# Nanobody mutations against a bacterial ferredoxin domain protein

The target is a bacterial (2Fe-2S) ferredoxin domain-containing protein.

Target sequence: MAPPLKAIGAEWQGAVLVCGKCTKKVGGGFGKKARTPLAKLLRKLLGLKKGRKAPLGIVETRCLGLCPKNAVAMIDARRPDQWLVVPKGADVAELAARIARVP

Starting nanobody, numbered sequentially: QVQLQESGGGLVQPGGSLRLSCAASGSVSAIYFAGWYRQAPGKQREQVATINLAGFTNYADSVKGRFTISRDNAKNTVYLQMNSLKPEDTAVYYCNAKTITKDYDDYDSWGQGTQVTVSS

This is the structural model for those sequences.
């Protein structure tokens, strides 16, 4: 008999997926001097740590299959039918506030 | 270049309520973390409640169920609703806020404090 799936508890209430390849292509792209990766700045502004005990997961992914120029593809998995293209240099504080408002 | 203005302190009877406000002004694009702290005479300053941009909160055990921290991002203001006040809640209450500007300059600011007195 094959071993059963093991479930491990987590406290995520949602997930935000950020394209890592896009992030590299824009040289970080955000924050002061446009050098901070989007995922890092979002974690800071939302007060989130990595790991399964956080209330919201922010995950840098491999290529998502959407490769915008001078922008980073992002998905809020609570609305997976609406992908976001976040231009280099965009106002991440406003984006973080938008993410915080989604139930 | 960020100023925090606290208000709402005062004298109240045991069992009463007060609402503290902390308004951030100056070059503020967002408050991404804020908290209320208190210090009674002869005691160390202790964390009372914190809130981040996502609305996640933490409370000291001594105030859970009685105090509620909240925020109004449009007004750059943080609140502490204090219910069922006890004499041991008597202290100077301080607001702390971590803010950014539109240029992403980071500031960690403190208010001057507001006195809360709960008379027995």
């Amino acid at each position: 008999m094959a071993p059963p799936l093991k479930a491990i508890g987590a406290e995520w209430q949602g997930a935000v997926l950020v394209c890592g390849k896009c992030t590299k292509k824009v040289g970080g792209g955000f924050g002061k001097k446009a050098r901070t990766p989007l995922a890092k700045l979002l974690r800071k502004l939302l007060g989130l740590k990595k790991g399964r005990k956080a209330p919201l997961g922010i995950v840098e992914t491999r290529c998502l299959g959407l490769c915008p120029k001078n922008a980073v593809a992002m998905i809020d998995a609570r609305r997976p039918d609406q992908w976001l293209v976040v231009p280099k240099g965009a106002d991440v504080a406003e984006l973080a506030a938008r993410i915080a408002r989604v139930p | 270049q960020v100023q925090l203005q606290e208000s709402g302190g005062g004298l109240v009877q045991p069992g009463g309520s007060l609402r503290l406000s902390c308004a951030a002004s100056g070059s503020v694009s967002a408050i991404y973390f804020a908290g209320w702290y208190r210090q009674a005479p002869g005691k160390q300053r202790e964390q009372v409640a914190t809130i981040n941009l996502a609305g996640f909160t933490n409370y000291a055990d001594s105030v859970k169920g009685r105090f509620t921290i909240s925020r109004d991002n449009a007004k750059n203001t943080v609140y502490l609703q204090m219910n069922s006040l006890k004499p041991e809640d008597t202290a100077v209450y301080y607001c702390n806020a971590k803010t950014i500007t539109k240029d992403y300059d980071d500031y960690d600011s403190w208010g001057q404090g507001t006195q809360v007195t709960v008379s027995s």

All structures and binding effects here are computed rather than measured.

## Design 1: L53W, D103G, Y104L

The binder's Leu53 (CDR2) packs against target Leu45 and Ala96. In CDR3, Asp103 grazes target Lys32, while Tyr104 contacts target Gly31, Lys32 and Leu41 and hydrogen-bonds to Val92's backbone. Are these mutations harmful or helpful?

Result: Harmful, by prediction. No reliable complex emerges, and the three effects cannot be separated.

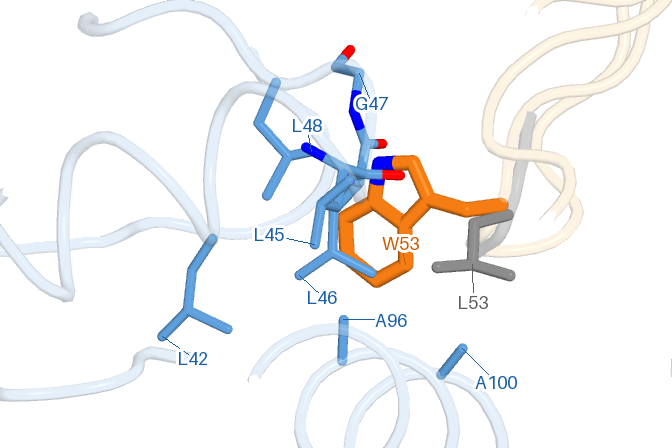
L53W overlaid on the earlier pose near target Leu45 and Ala96, with the old side chain gray, the new orange and the target blue. Here and below, any dashes link polar atoms that lie close in one sampled model; a bond that most other predictions lack is treated as absent in the text.

## Design 2: Y32R, N52Q, I100L

The binder's Tyr32 (CDR1) lies against target Lys44 and Leu45, Asn52 (CDR2) hydrogen-bonds to target Leu46's backbone, and Ile100 (CDR3) touches target Leu45. How do these mutations affect binding?

Result: Predicted binding suffers, and the pose becomes uncertain. Arginine near target Lys44 may be unwelcome, but no mutation is isolated.

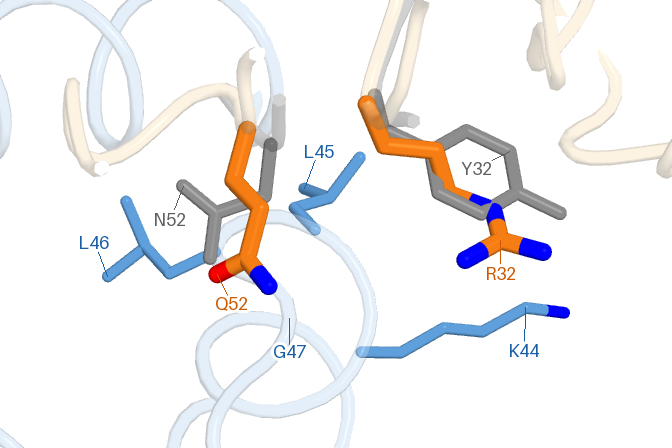
Y32R and N52Q with target Lys44, Leu45 and Leu46.

## Design 3: L53F, A54Y, Y104N

Alongside Leu53 and Tyr104, this changes the binder's Ala54, which skims target Leu46 and Ala100. Would skipping it mean missing a better binder?

Result: No, predicted binding declines, with no dependable pose. Crowding in CDR2 or loss of the CDR3 ring could be responsible.

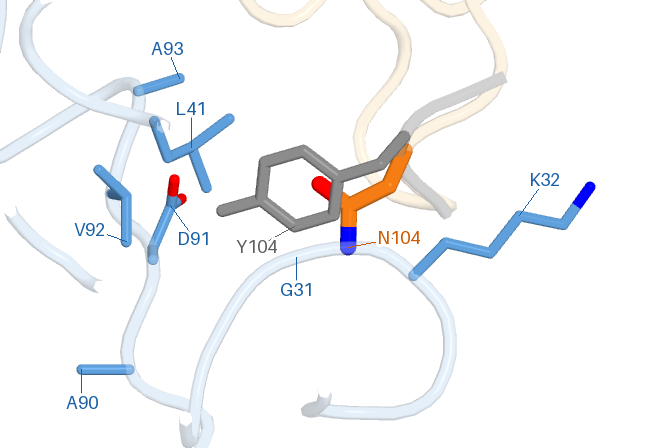
Y104N overlaid on the earlier pose near target Gly31, Lys32, Leu41 and Val92.

## Design 4: D103E

The binder's Asp103 only brushes target Lys32. Does lengthening it help or harm?

Result: Neither; the prediction is roughly neutral. Glutamate keeps the charge and the same marginal contact. The starting nanobody remains the parent sequence, the best so far.

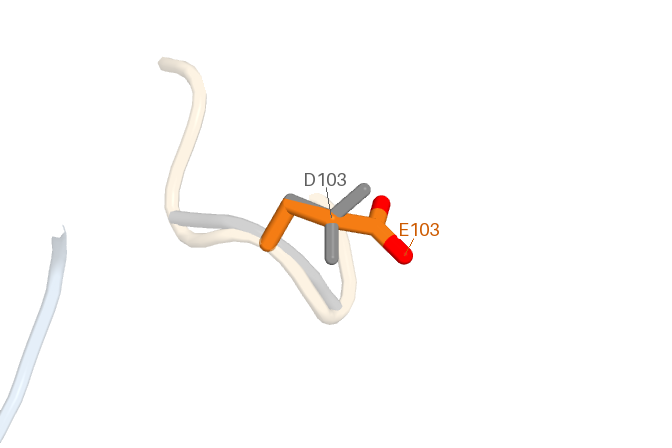
D103E, with no target residue close enough to draw.

## Design 5: L53P, I100M, Y104K

The binder's Leu53 and Ile100 both touch target Leu45, and Tyr104 reaches target Lys32 and Leu41. What is the effect of replacing all three?

Result: Unfavourable in the model, which finds no convincing pose. Proline may distort CDR2, or the new lysine may repel target Lys32.

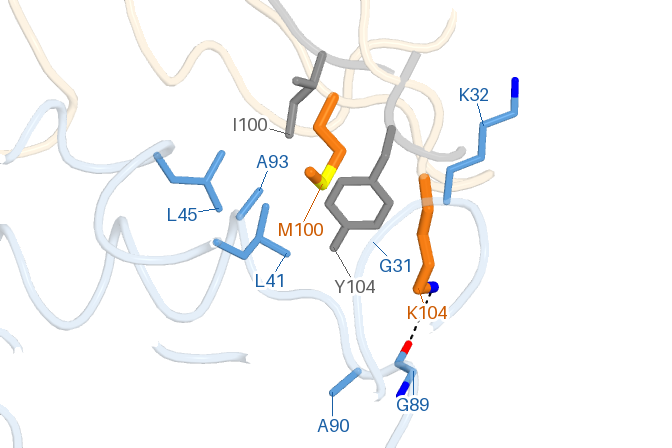
Y104K and I100M with target Lys32, Leu41 and Leu45.

## Design 6: L53W

Only the binder's Leu53, which rests on target Leu45 and Ala96, changes. Is tryptophan worth keeping?

Result: No, binding is expected to weaken. The pose is uncertain, and the indole is probably too bulky for this spot between target helices.

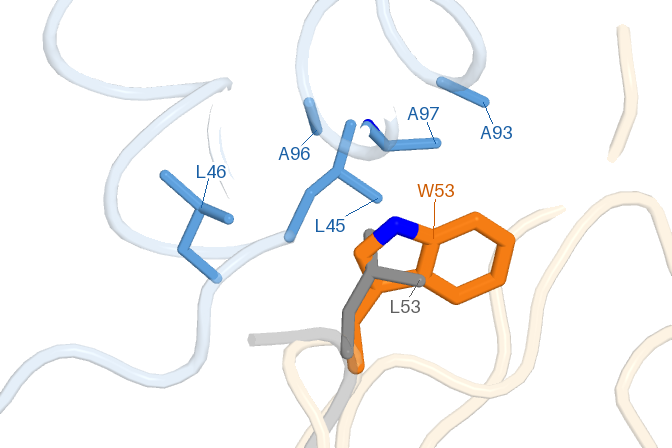
L53W with target Leu45, Leu46 and Ala96.

## Design 7: V28I, F33P, D106E

The binder's Val28 and Phe33 (CDR1) make no lasting target contact, while Asp106 (CDR3) forms a salt bridge with target Lys44. Do these mutations help or harm?

Result: They are predicted to harm, leaving no trustworthy pose. Proline might disturb the backbone beside binder Tyr32.

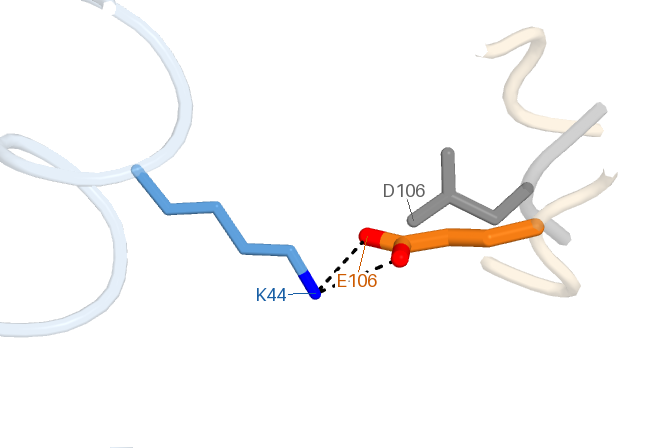
D106E with target Lys44.

## Design 8: S29K, Y32F, L53I

The binder's Ser29 (CDR1) has no steady partner, while Tyr32 and Leu53 share target Leu45. How does binding respond?

Result: Modelled binding worsens. Without a reliable pose, the added charge, lost hydroxyl and altered branching all remain suspects.

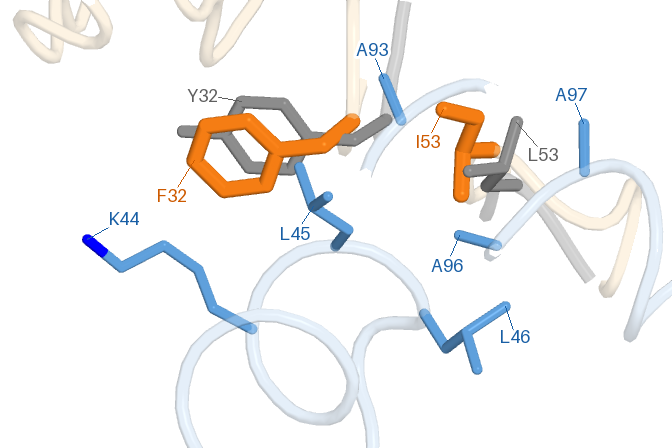
L53I and Y32F with target Lys44, Leu45 and Ala96.

## Design 9: A34S, L53I, K102L

The binder's Leu53 sits on target Leu45 and Ala96; Ala34 (CDR1) and Lys102 (CDR3) lack stable contacts. Would discarding this design lose a better binder?

Result: No, predicted binding falls and the pose is unresolved. Sharing L53I with design 8 suggests, without proving, that isoleucine fits poorly.

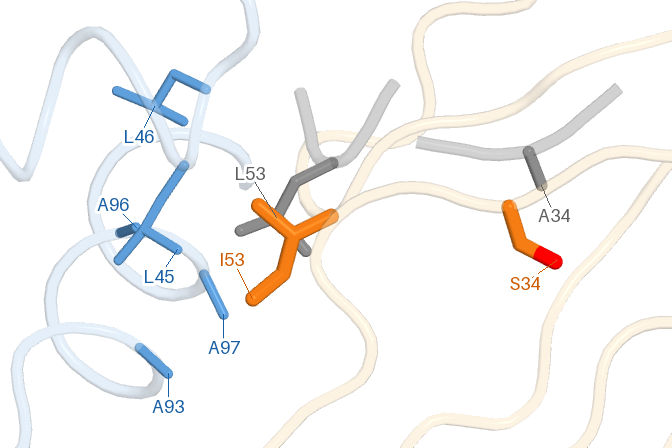
L53I and A34S with target Leu45, Leu46 and Ala96.

## Design 10: I100M

Target Leu45 is the sole partner of the binder's Ile100. Is methionine harmful or helpful?

Result: Helpful, with a large predicted gain, making this the parent sequence. Met100 touches target Leu41, Leu45 and Ala93, probably because its flexible, unbranched chain reaches across both helices.

The binder's Ser29 now hydrogen-bonds to target Asp91, Ala30 meets target Ala93, and Leu53 adds target Ala97, though Tyr104 loses its bond to target Val92. Design 5's other mutations apparently masked the benefit.

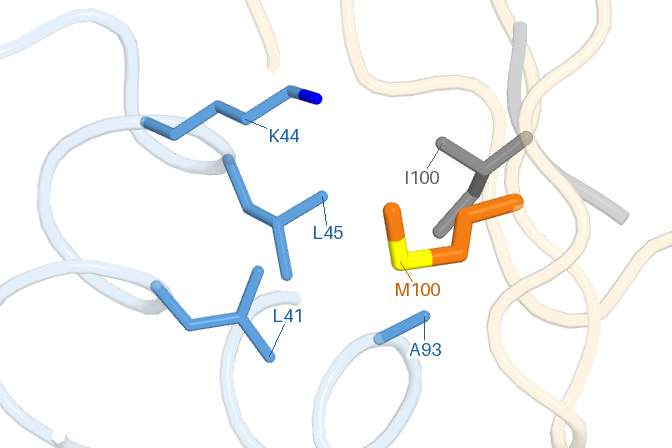
I100M with target Leu41, Leu45 and Ala93.

## Design 11: F56L, K102H, D105E

The binder's Phe56 (CDR2) rests on target Pro55, Lys102 now touches target Asp91, and Asp105 (CDR3) pairs with target Lys32. What happens to binding?

Result: It is predicted to suffer greatly. Glu105 keeps the salt bridge, but Leu56 and His102 hold no steady contact. The binder's Ala30 leaves target Ala93, and Leu53 leaves target Leu46 and Ala100. Losing a positive charge near target Asp91 may contribute.

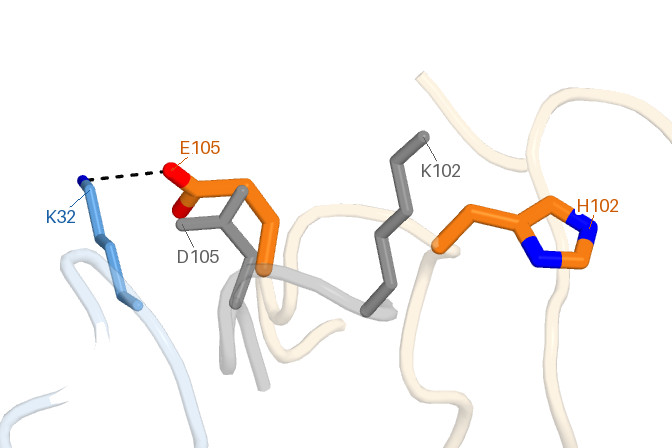
D105E and K102H near target Lys32, with the old binder overlaid on the new pose.

## Design 12: I31V, F56L, T99S

The binder's Phe56 contacts target Pro55, whereas Ile31 (CDR1) and Thr99 (CDR3) have no consistent partner. Would omitting this design mean missing a better binder?

Result: Yes, it is predicted to bind better and becomes the parent sequence. Leu56 keeps the Pro55 contact, so a ring seems unnecessary there. Val31 and Ser99 gain no partners, and the contacts do not explain the improvement.

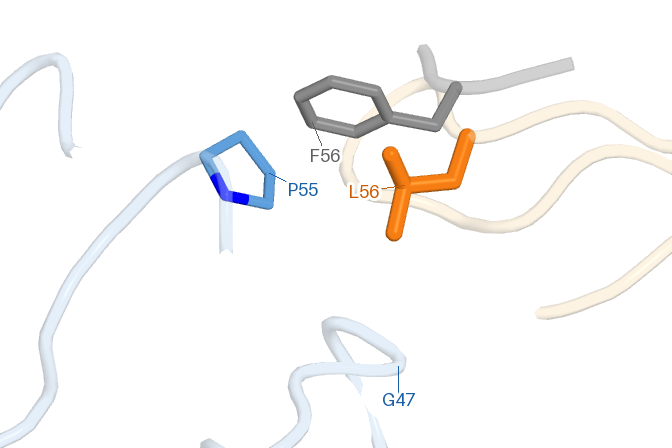
F56L with target Gly47 and Pro55.

## Design 13: S29H, L56Q, D103E

The binder's Ser29 hydrogen-bonds to target Asp91 and touches Ala93. Leu56 meets target Pro55, and Asp103 grazes target Lys32. Harmful or helpful?

Result: Very harmful, by prediction. His29 keeps the hydrogen bond and packs against target Asp91 and Glu94, while Gln56 and Glu103 retain their contacts. Binder Tyr104 regains its bond to target Val92, but Ala30 loses target Ala93 and Leu53 loses target Ala97 and Ala100. The bulkier histidine may push the binder off that helix.

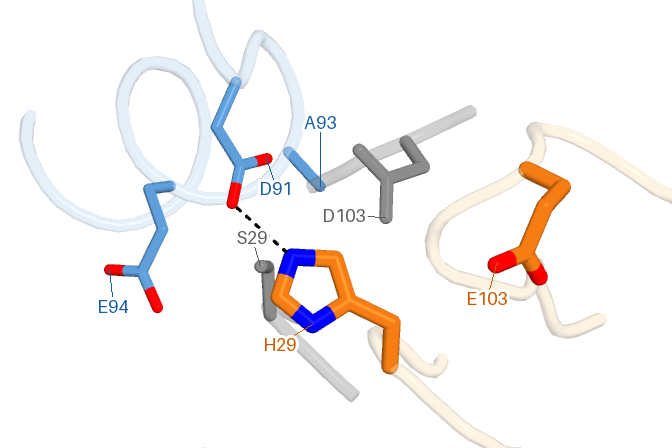
S29H and D103E with target Asp91, Ala93 and Glu94.

## Design 14: T101S, D103Y, D106E

In the binder's CDR3, Thr101 skims target Ala93, Asp103 skims target Lys32, and Asp106 pairs with target Lys44. How is binding affected?

Result: Predicted binding improves, and this becomes the parent sequence. All three contacts persist, while binder Tyr32 loses target Lys44 and Met100 loses target Leu41. Glutamate's reach may suit the salt bridge, but the contacts do not settle the cause.

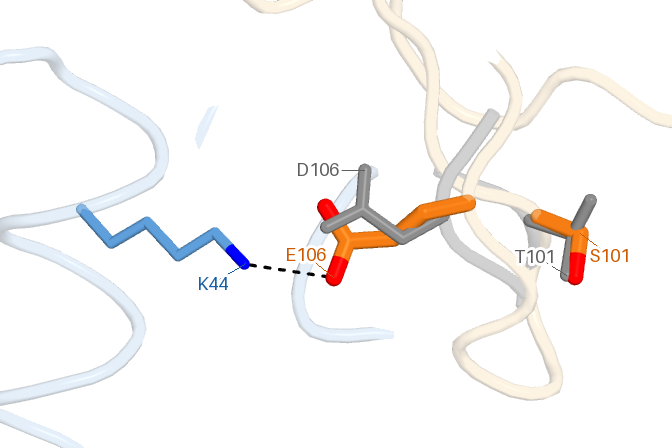
D106E and T101S with target Lys44.

## Design 15: S29R, Y103E, Y104S

The binder's Ser29 bonds to target Asp91, and Tyr103 brushes target Lys32. Tyr104 now nestles among target Phe30, Gly31, Lys32, Leu41, Gly89 and Val92, hydrogen-bonding to the Gly89 and Ala90 backbone. Is this design worth keeping?

Result: No, predicted binding drops sharply, with no credible pose. Serine probably cannot fill the tyrosine's site, though the other mutations may contribute.

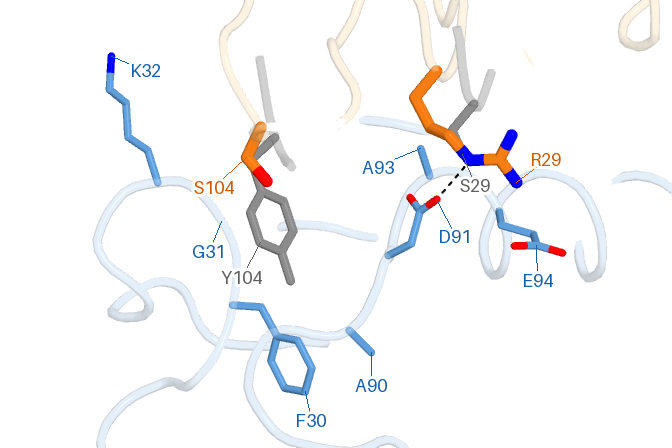
Y104S and S29R with target Phe30, Lys32 and Asp91.

## Design 16: Y32M, N52Y, K102R

The binder's Tyr32 touches target Leu45, Asn52 now bonds to target Gly47's backbone, and Lys102 lies against target Asp91. Do these mutations help or harm?

Result: The model predicts considerable harm. Met32 and Arg102 keep their partners, and Arg102 bonds to target Gly89's backbone, but Tyr52 merely packs against Gly47. Binder Leu56 loses target Pro55, and Tyr104 loses target Phe30 and its Gly89 bond. Arginine may be competing for that backbone.

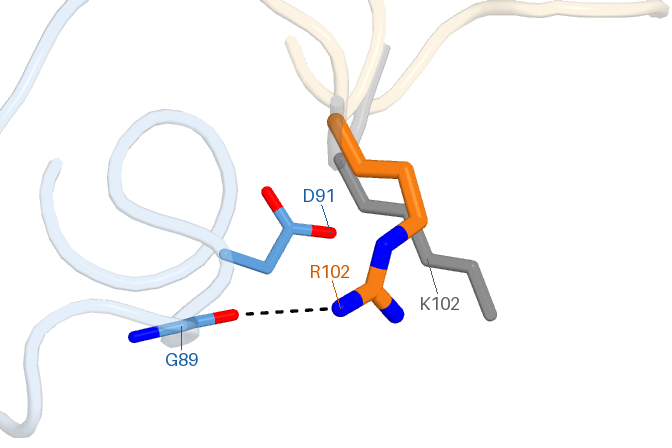
K102R with target Gly89 and Asp91.

## Design 17: Y32W

The binder's Tyr32 rests on target Leu45. What does a larger ring do?

Result: Predicted binding declines. Trp32 keeps Leu45 and adds target Lys44, so the contacts do not explain the loss.

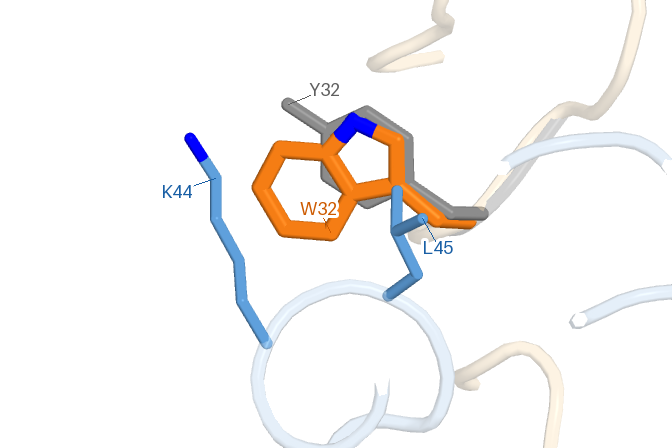
Y32W with target Lys44 and Leu45.

## Design 18: Y104W

The binder's Tyr104 fits between the target's Phe30 and Gly89 loops. Would passing over tryptophan mean missing a better binder?

Result: No, predicted binding is far worse, and no firm pose remains. Tryptophan is larger and lacks the hydroxyl, suggesting that the site needs tyrosine's particular shape and hydrogen bonding.

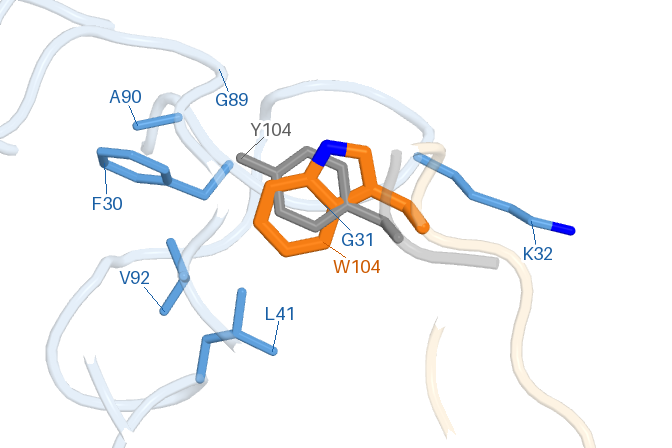
Y104W with target Phe30, Leu41, Gly89 and Ala90.

## Design 19: Y32R, M100I, D105T

The binder's Tyr32 touches target Leu45, Met100 spans target Leu45 and Ala93, and Asp105 pairs with target Lys32. Harmful or helpful?

Result: Strongly harmful, by prediction. Arg32 keeps Leu45 and bonds to target Lys44's backbone, and Tyr104 bonds to target Val92. However, Ile100 only grazes its partners and Thr105 loses the salt bridge. CDR2 also loses its Leu45 packing and its bonds to target Leu46 and Gly47. Reversing design 10 probably contributes.

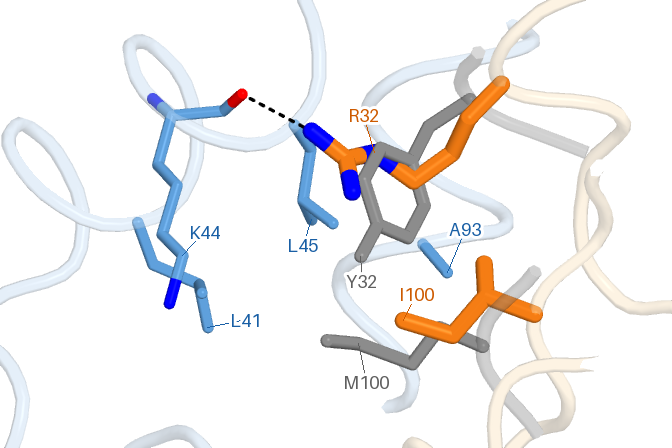
M100I and Y32R with target Lys44, Leu45 and Ala93.

## What this target wants

Design 14 is the best overall, with a confidently modelled interface and far better predicted binding than the start. It carries I31V, F56L, T99S, I100M, T101S, D103Y and D106E.

Final sequence: QVQLQESGGGLVQPGGSLRLSCAASGSVSAVYFAGWYRQAPGKQREQVATINLAGLTNYADSVKGRFTISRDNAKNTVYLQMNSLKPEDTAVYYCNAKSMSKYYDEYDSWGQGTQVTVSS

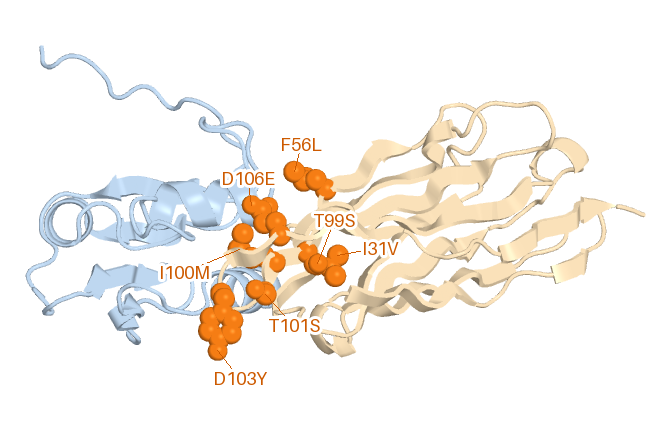
The final complex, with the target pale blue, the binder pale orange and mutated side chains as orange spheres.

The predictions favor hydrophobic side chains of the right shape against the target's two helices: binder Met100 across Leu45 and Ala93, Leu53 between Leu45 and the Ala96 helix, and Tyr32 on Leu45. Binder Tyr104 supplies both packing and backbone hydrogen bonds between the target's loops.

Around this core, with less isolated evidence, they favor acidic binder residues at 105 and 106 facing target Lys32 and Lys44, and Ser29 and Lys102 beside target Asp91. In CDR2, Asn52 and Ala54 bond to the target backbone, while Leu56 covers target Pro55.

They disfavor tryptophan at binder positions 32, 53 and 104, and isoleucine in place of Met100. Every design that replaces Tyr32, Leu53 or Tyr104 is predicted to bind worse, even where it adds contacts.